Fitting a minibinder to a YdhG-like domain-containing protein

How can a small helical protein grip a surface that mixes tyrosine rings, positively charged arginines and exposed loop backbone? Nonpolar surface gains from being covered, but a polar group that gives up its water needs a new partner. That is the problem this site on a YdhG-like domain-containing protein sets for a 65-residue minibinder. All structures and outcomes here are computed predictions, and none has been tested by experiment.

Target sequence: MNKESVAKTIDEYIARFPDEIAIRLQKVRETIRGVAPDAEEGISYQIPVFKLHGPMVYFAGYRTHIGFYPTSSGIERFKEELSEFKIGRGTVRFPLNKEIPYDLIARITAFRYAENIAKKKQ

Starting binder: SEDNYDYEAMNEEDFEALLTSLNLRVELYWKSPDFDPAEFERLQDLAIEAFDQFFDFLEREAAAQ

This is the structural model for those sequences.
Amino acid sequence: MNKESVAKTIDEYIARFPDEIAIRLQKVRETIRGVAPDAEEGISYQIPVFKLHGPMVYFAGYRTHIGFYPTSSGIERFKEELSEFKIGRGTVRFPLNKEIPYDLIARITAFRYAENIAKKKQ
Amino acid sequence: SEDNYDYEAMNEEDFEALLTSLNLRVELYWKSPDFDPAEFERLQDLAIEAFDQFFDFLEREAAAQ
Repeated sequence: MNKESVAKTIDEYIARFPDEIAIRLQKVRETIRGVAPDAEEGISYQIPVFKLHGPMVYFAGYRTHIGFYPTSSGIERFKEELSEFKIGRGTVRFPLNKEIPYDLIARITAFRYAENIAKKKQ
Repeated sequence: SEDNYDYEAMNEEDFEALLTSLNLRVELYWKSPDFDPAEFERLQDLAIEAFDQFFDFLEREAAAQ
């Protein structure tokens, strides 16, 4: 496979999307960074990840939605607030034809941040 | 269809290959001259389901350590 098709940074990843999608992806990135400024950002499994003592949250762009992957505990904790969206065990989809719920992303990220901090102290 | 994956039999390398393939299929299909919105949605769903299965796999592997 062509190595040039694999982004190595979140900047490179976002740059590959049409502007209207890239703007939303950048705002997701900034929302996560605002909640967890000491988390390290990068690329894992070809998508954006934020790490704090291990993976904390992932996100991805698609043509019709943004995927947010806070893992199973993040989905379970916020299941009622996520009920209007398509969810899996560790994933949720935010349609691009609706406003992306950045405040909800921030709150889920804060939960995952606190979980990873607590796990480190154990 | 041929899009029935045996996730339980897959290791990490299998998942990485599947995710790479599905992401590429979605990208190429979007530019297809025979574009069908229902088929495009199906392919996106398939890719996202594969990611959900992969993250579940990773959580199980971490728990087994």

At the start, the binder's first helix touches target Y45, Q46 and R63, while its second runs from target R63 past Y69 to the loop spanning G88 to T91. Every swap is made in the binder, and each mutant is built on and compared with the current lead, the best design so far.

Does E to Y at position 27 raise predicted binding? It does, by a large margin. The glutamate, on the first helix, has no steady partner, whereas the tyrosine lies against target R16. An aromatic ring offers arginine a broad face to rest on, which may help anchor this helix. Binder N23 and W30 also gain contact with target I47 and Y62, respectively. This mutant becomes the current lead.

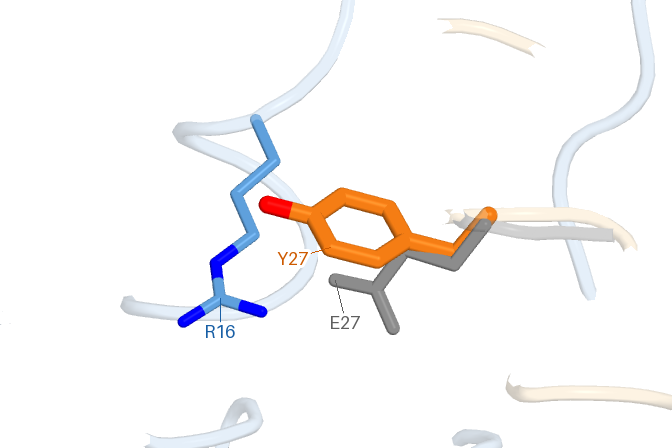
E to Y at position 27 beside target R16, with the old binder laid onto the new pose, the old side chain gray, the new one orange and target residues blue. Here and below, any dashes link polar atoms that lie close in one sampled model; a bond that most other predictions lack is treated as absent in the text.

In short, what is the expected effect of I to Y at position 48, F to Y at position 51 and E to D at position 59? Binding is expected to diminish greatly. On the second helix, binder Y48 trades target T91 for H65 and Y69, and binder D59 hydrogen-bonds to the backbone of target S72 instead of its side chain. Binder Y51 bonds to the backbone of target Y45 but leaves target Y58 and Y69. Losing those rings may be costly, though no swap is isolated. The lead is unchanged.

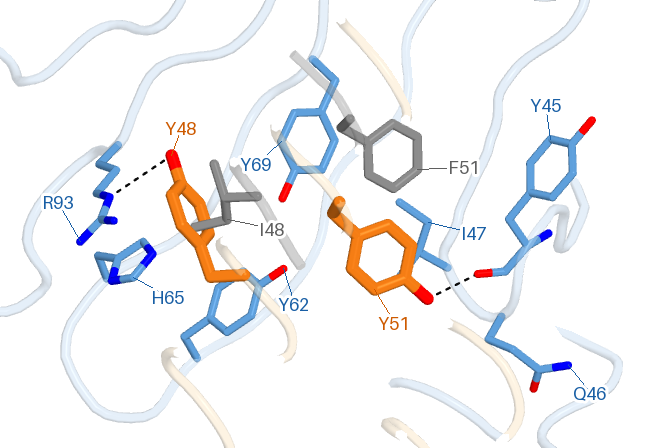
I to Y at position 48 and F to Y at position 51, with target Y45, I47, Y62, H65, Y69 and R93.

Would F to M at position 51 with D to N at position 52 count as affinity-maturing? Yes, the pair is predicted to mature affinity. Methionine keeps the ring's contacts with target Y45, I47, Y58 and Y69 and adds T91, perhaps because a flexible chain fits more closely. Asparagine makes the same hydrogen bonds to target R89, G90 and T91 as aspartate, possibly with less cost for shedding water. Either could be responsible, and both carry forward.

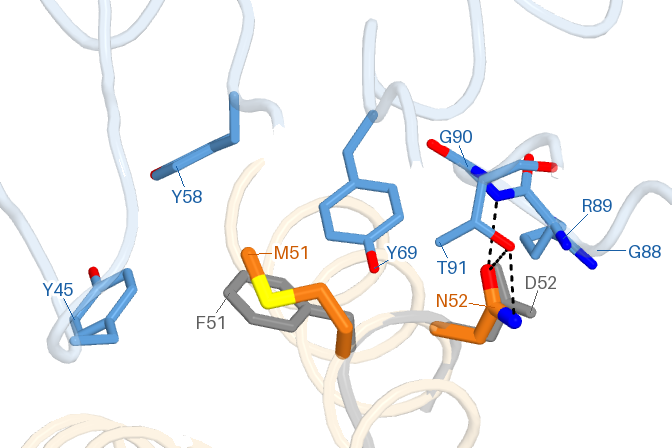
F to M at position 51 and D to N at position 52, with target Y45, Y58, Y69 and G88 to T91.

If we swap E to A at position 16, F to Y at position 54 and D to A at position 56, do we lose affinity? No, we are predicted to gain it. Binder A16 still touches target Y45, and binder Y54 adds a hydrogen bond to that residue while staying against its ring. Binder A56 remains beside target R89 but gives up the salt bridge, which appears dispensable in this combination. All three swaps join the lead.

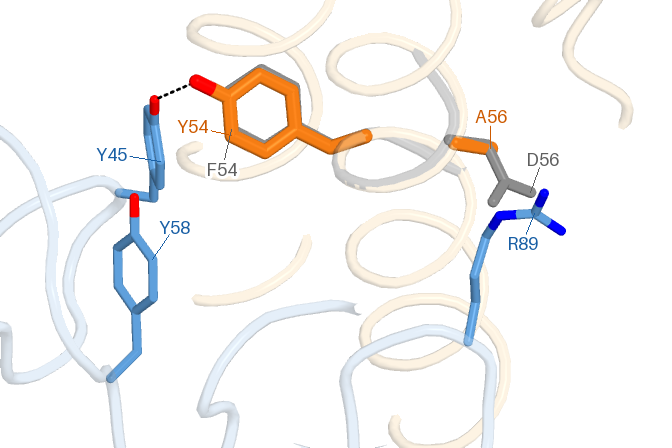
F to Y at position 54 and D to A at position 56, with target Y45, Y58 and R89.

Would A to G at position 16, F to N at position 35 and F to Y at position 55 improve, impair or maintain binding? They are predicted to impair it. Glycine, a poor helix former, only grazes target Y45, and asparagine in the binder's loop nearly loses target R63. Binder Y55 bonds to the backbone of target Y69 but leaves target Y58. Any of these losses could matter, and the mutant is set aside.

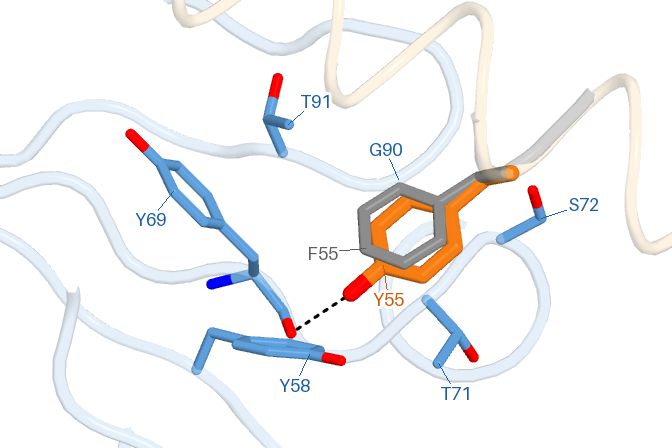
F to Y at position 55, with target Y58, Y69, T71 and G90.

Does N to V at position 23 with W to L at position 30 raise binding? It doesn't; predicted binding falls steeply. Valine touches target Q46 and I47 but cannot replace asparagine's hydrogen bond to the backbone of target Y45. Tryptophan spans target F17, P18, I21, Y62 and R63, while the smaller leucine reaches only R63. Both changes plausibly contribute, and neither is kept.

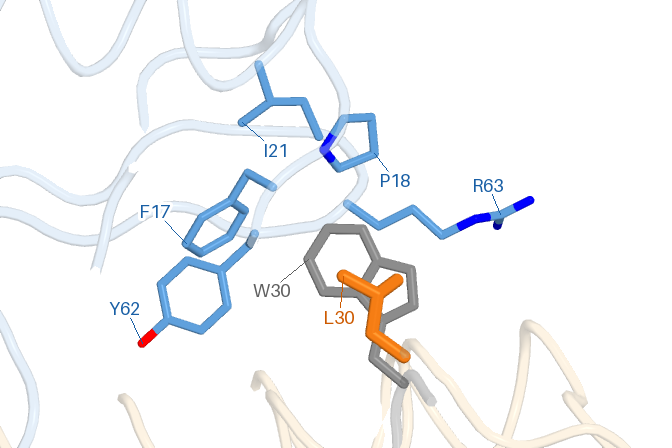
W to L at position 30, with target F17, P18, I21, Y62 and R63.

Briefly, what should we expect from N to I at position 23 with F to Y at position 55? Binding is expected to diminish greatly. Isoleucine lies against target Y45, Q46 and I47 but forfeits the backbone hydrogen bond, and tyrosine again exchanges target Y58 for a bond to the backbone of Y69. Both mutants with a nonpolar residue at position 23 fare very poorly, suggesting that asparagine's bond matters, although neither tests it alone. The current lead stands.

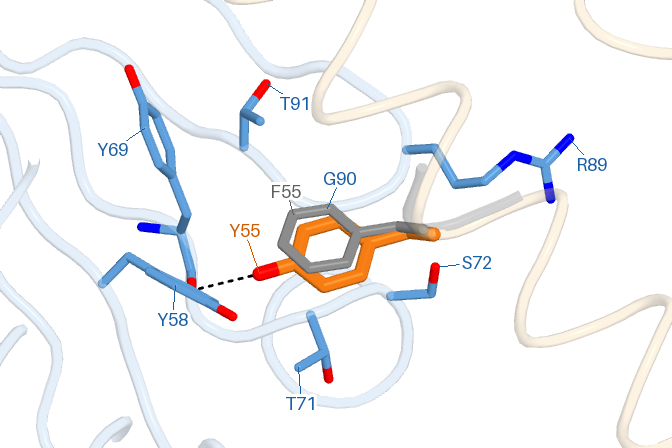
F to Y at position 55, with target Y58, Y69, T71, R89 and G90.

Would F to Q at position 40 with I to E at position 48 mature affinity? No, predicted affinity stays about flat. Glutamate forms a salt bridge with target R93 and hydrogen bonds with target H65 and Y69, while glutamine loses most of the ring's contact with target R63. The new bonds may merely repay that loss or the cost of burying a charge. Neither swap is adopted.

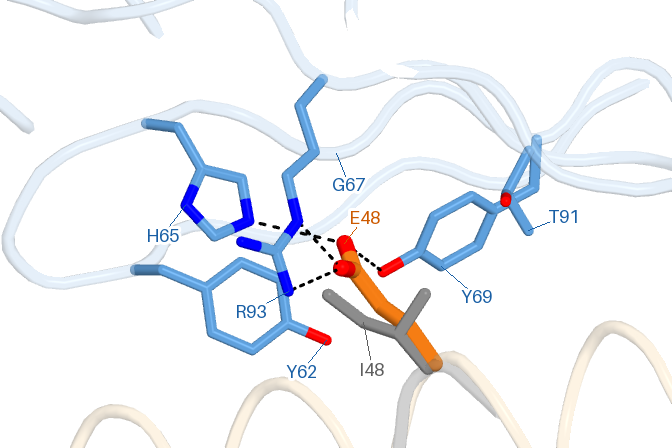
I to E at position 48, with target Y62, H65, Y69 and R93.

If we swap F to Y at position 40, D to Q at position 45 and I to Y at position 48, do we lose affinity? No, modelled affinity is roughly kept. Binder Y40 hydrogen-bonds to the backbone of target R63, and binder Y48 to target H65. Binder Q45 turns the salt bridge to target R93 into a hydrogen bond, but binder E41 now pairs with that arginine, perhaps compensating. Tyrosine at position 48 thus seems tolerable in this company. The lead is unchanged.

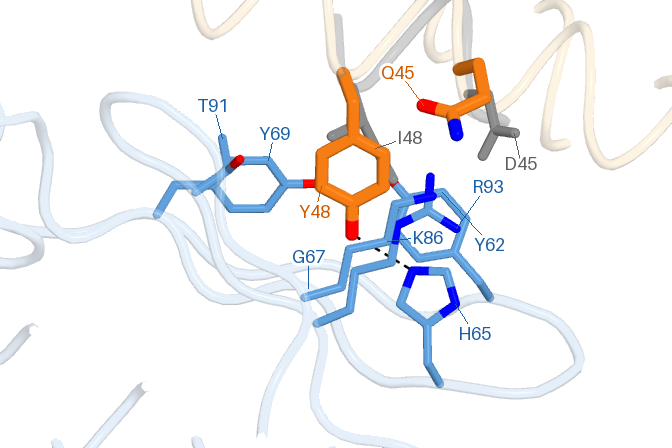
I to Y at position 48 and D to Q at position 45, with target Y62, H65, Y69, T91 and R93.

Would F to N at position 55 improve, impair or maintain binding? It is expected to impair it. Phenylalanine nestles among target Y58, Y69, T71 and G90, whereas asparagine touches only R89 and G90. This lone swap suggests that a small polar side chain cannot replace a ring against the target's tyrosines. Phenylalanine stays.

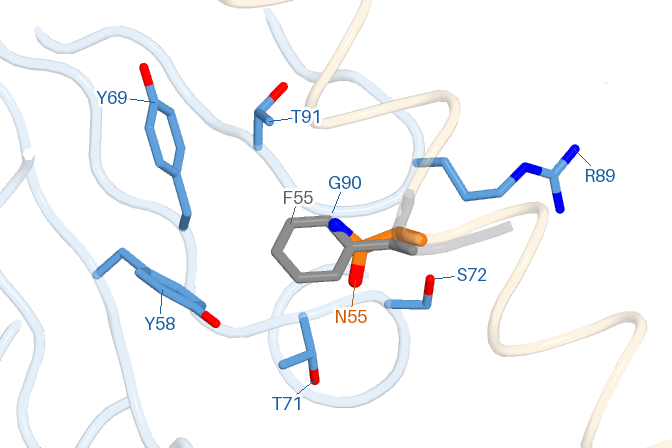
F to N at position 55, with target Y58, Y69, T71, R89 and G90.

Does T to I at position 20 raise binding? It doesn't; predicted binding is essentially flat. Threonine only brushes target Y45 and Q46, and isoleucine settles against Y45. The extra contact may add little because binder A16, L19 and Y54 already cover that ring. Threonine is retained.

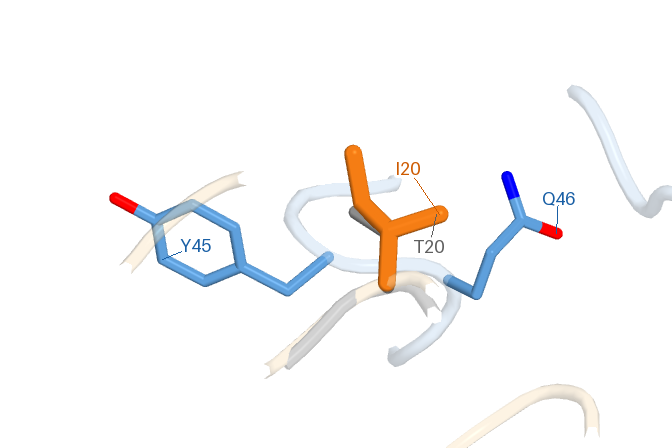
T to I at position 20, with target Y45 and Q46.

What is the expected effect of T to I at position 20, L to M at position 24 and N to S at position 52? Binding is expected to diminish. Isoleucine again meets target Y45, and methionine keeps target Q46 while trading M1 for S5. The short serine still bonds to the backbone of target R89 and the side chain of T91, but misses the backbones of G90 and T91. Since the swap at position 20 is neutral alone, suspicion falls on the other two. None carries forward.

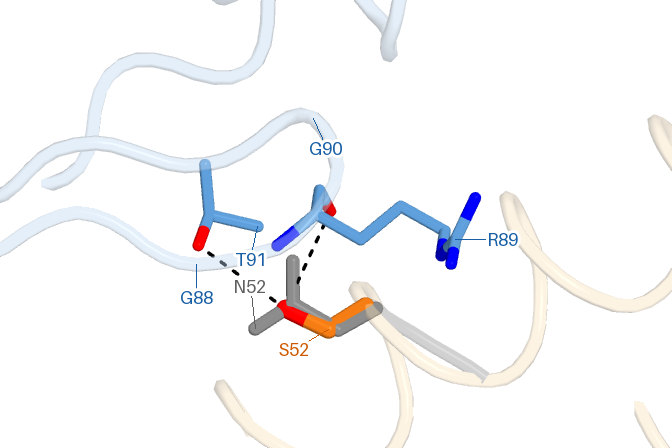
N to S at position 52, with target G88, R89, G90 and T91.

Would Y to N at position 27 be an affinity-maturing change? No, it erodes predicted affinity. In the current lead, tyrosine rests on target S5 and R16, while asparagine only skims target Y13 and Q46. Like the starting glutamate, it seems to lack the broad surface that suits this spot. Tyrosine stays.

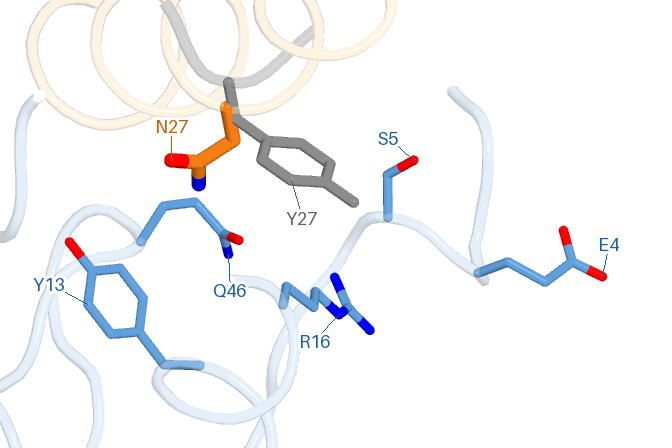
Y to N at position 27, with target S5, Y13, R16 and Q46.

Would A to L at position 16, F to L at position 40 and D to Y at position 45 improve, impair or maintain binding? They are predicted to impair it. The leucines preserve contact with target Y45 and R63, respectively, but the new tyrosine scarcely reaches target R93 and cannot form a salt bridge. Binder V26 and W30 also lose target Y62 and P18, respectively. The missing charge pair is one possible cause, and the lead holds.

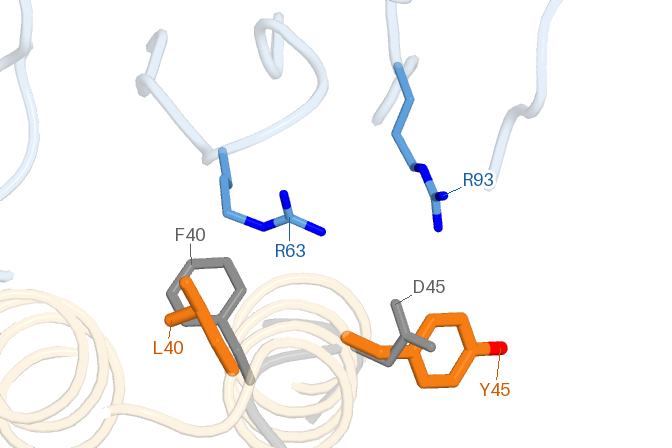
F to L at position 40 and D to Y at position 45, with target R63 and R93.

Does I to M at position 48 with E to D at position 59 raise binding? It doesn't; it lowers predicted binding. Methionine keeps target Y62 and R93 and trades T91 for H65 and Y69. The shorter aspartate no longer rests against target S72, but retains a hydrogen bond to it and the salt bridge to target R89. These contacts do not clearly explain the decline. Both swaps are dropped.

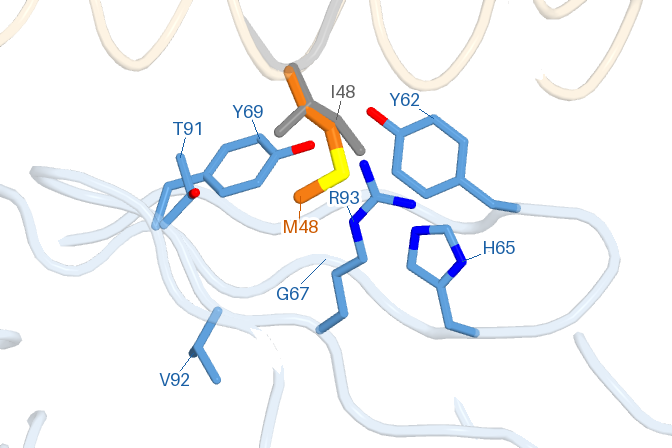
I to M at position 48, with target Y62, H65, Y69, T91 and R93.

If we swap L to W at position 19, N to Y at position 23 and F to S at position 55, do we lose affinity? Yes, predicted affinity falls sharply. The mutant cannot be placed reliably on the target, so its contacts are unknown. Larger rings may crowd target Y45 and I47, where binder L19 and N23 sit, and serine would probably leave target Y58 and Y69 uncovered. The lead is unchanged.

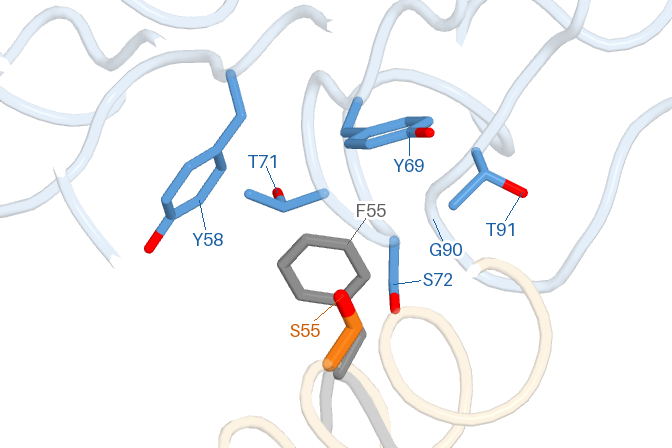
F to S at position 55, with the mutant laid onto the earlier design's pose beside target Y58, Y69, T71 and G90.

The best design overall combines E to Y at position 27, F to M at position 51, D to N at position 52, E to A at position 16, F to Y at position 54 and D to A at position 56. It is predicted to bind far better than the start, with a confidently modelled interface.

Final binder: SEDNYDYEAMNEEDFAALLTSLNLRVYLYWKSPDFDPAEFERLQDLAIEAMNQYFAFLEREAAAQ

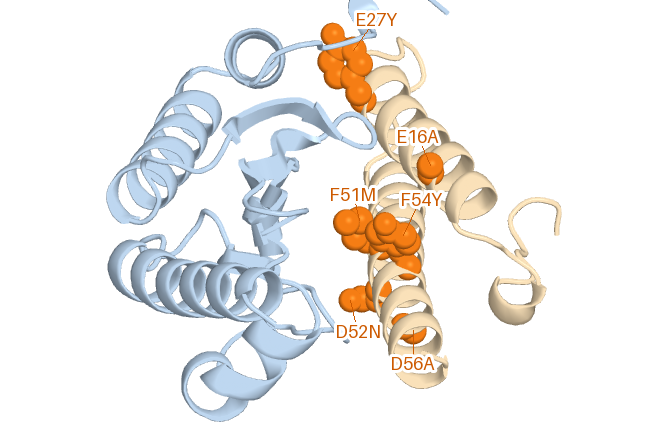
The whole final complex, with the target pale blue, the binder pale orange and side chains that differ from the start as orange spheres.

On the binder's first helix, the predictions favor tyrosine at position 27 against target R16 and, on evidence from combined swaps, tryptophan at 30 across the patch around target F17 and Y62, and asparagine at 23 bonded to the backbone of target Y45. On the second, they favor phenylalanine at 55 against target Y58 and Y69. Combined swaps also support methionine at 51 beside those rings, asparagine at 52 gripping the target's loop backbone, tyrosine at 54 bonded to target Y45, and perhaps an acidic partner for target R93.

Alanine suffices at binder positions 16 and 56, and extra contacts from positions 20 and 48 bring no predicted gain in the mutants tried. The predictions argue against replacing the rings at 27 and 55 with small polar side chains and, less directly, against shrinking 30 or 52, putting a nonpolar residue at 23, or using tyrosine at 51 or 55.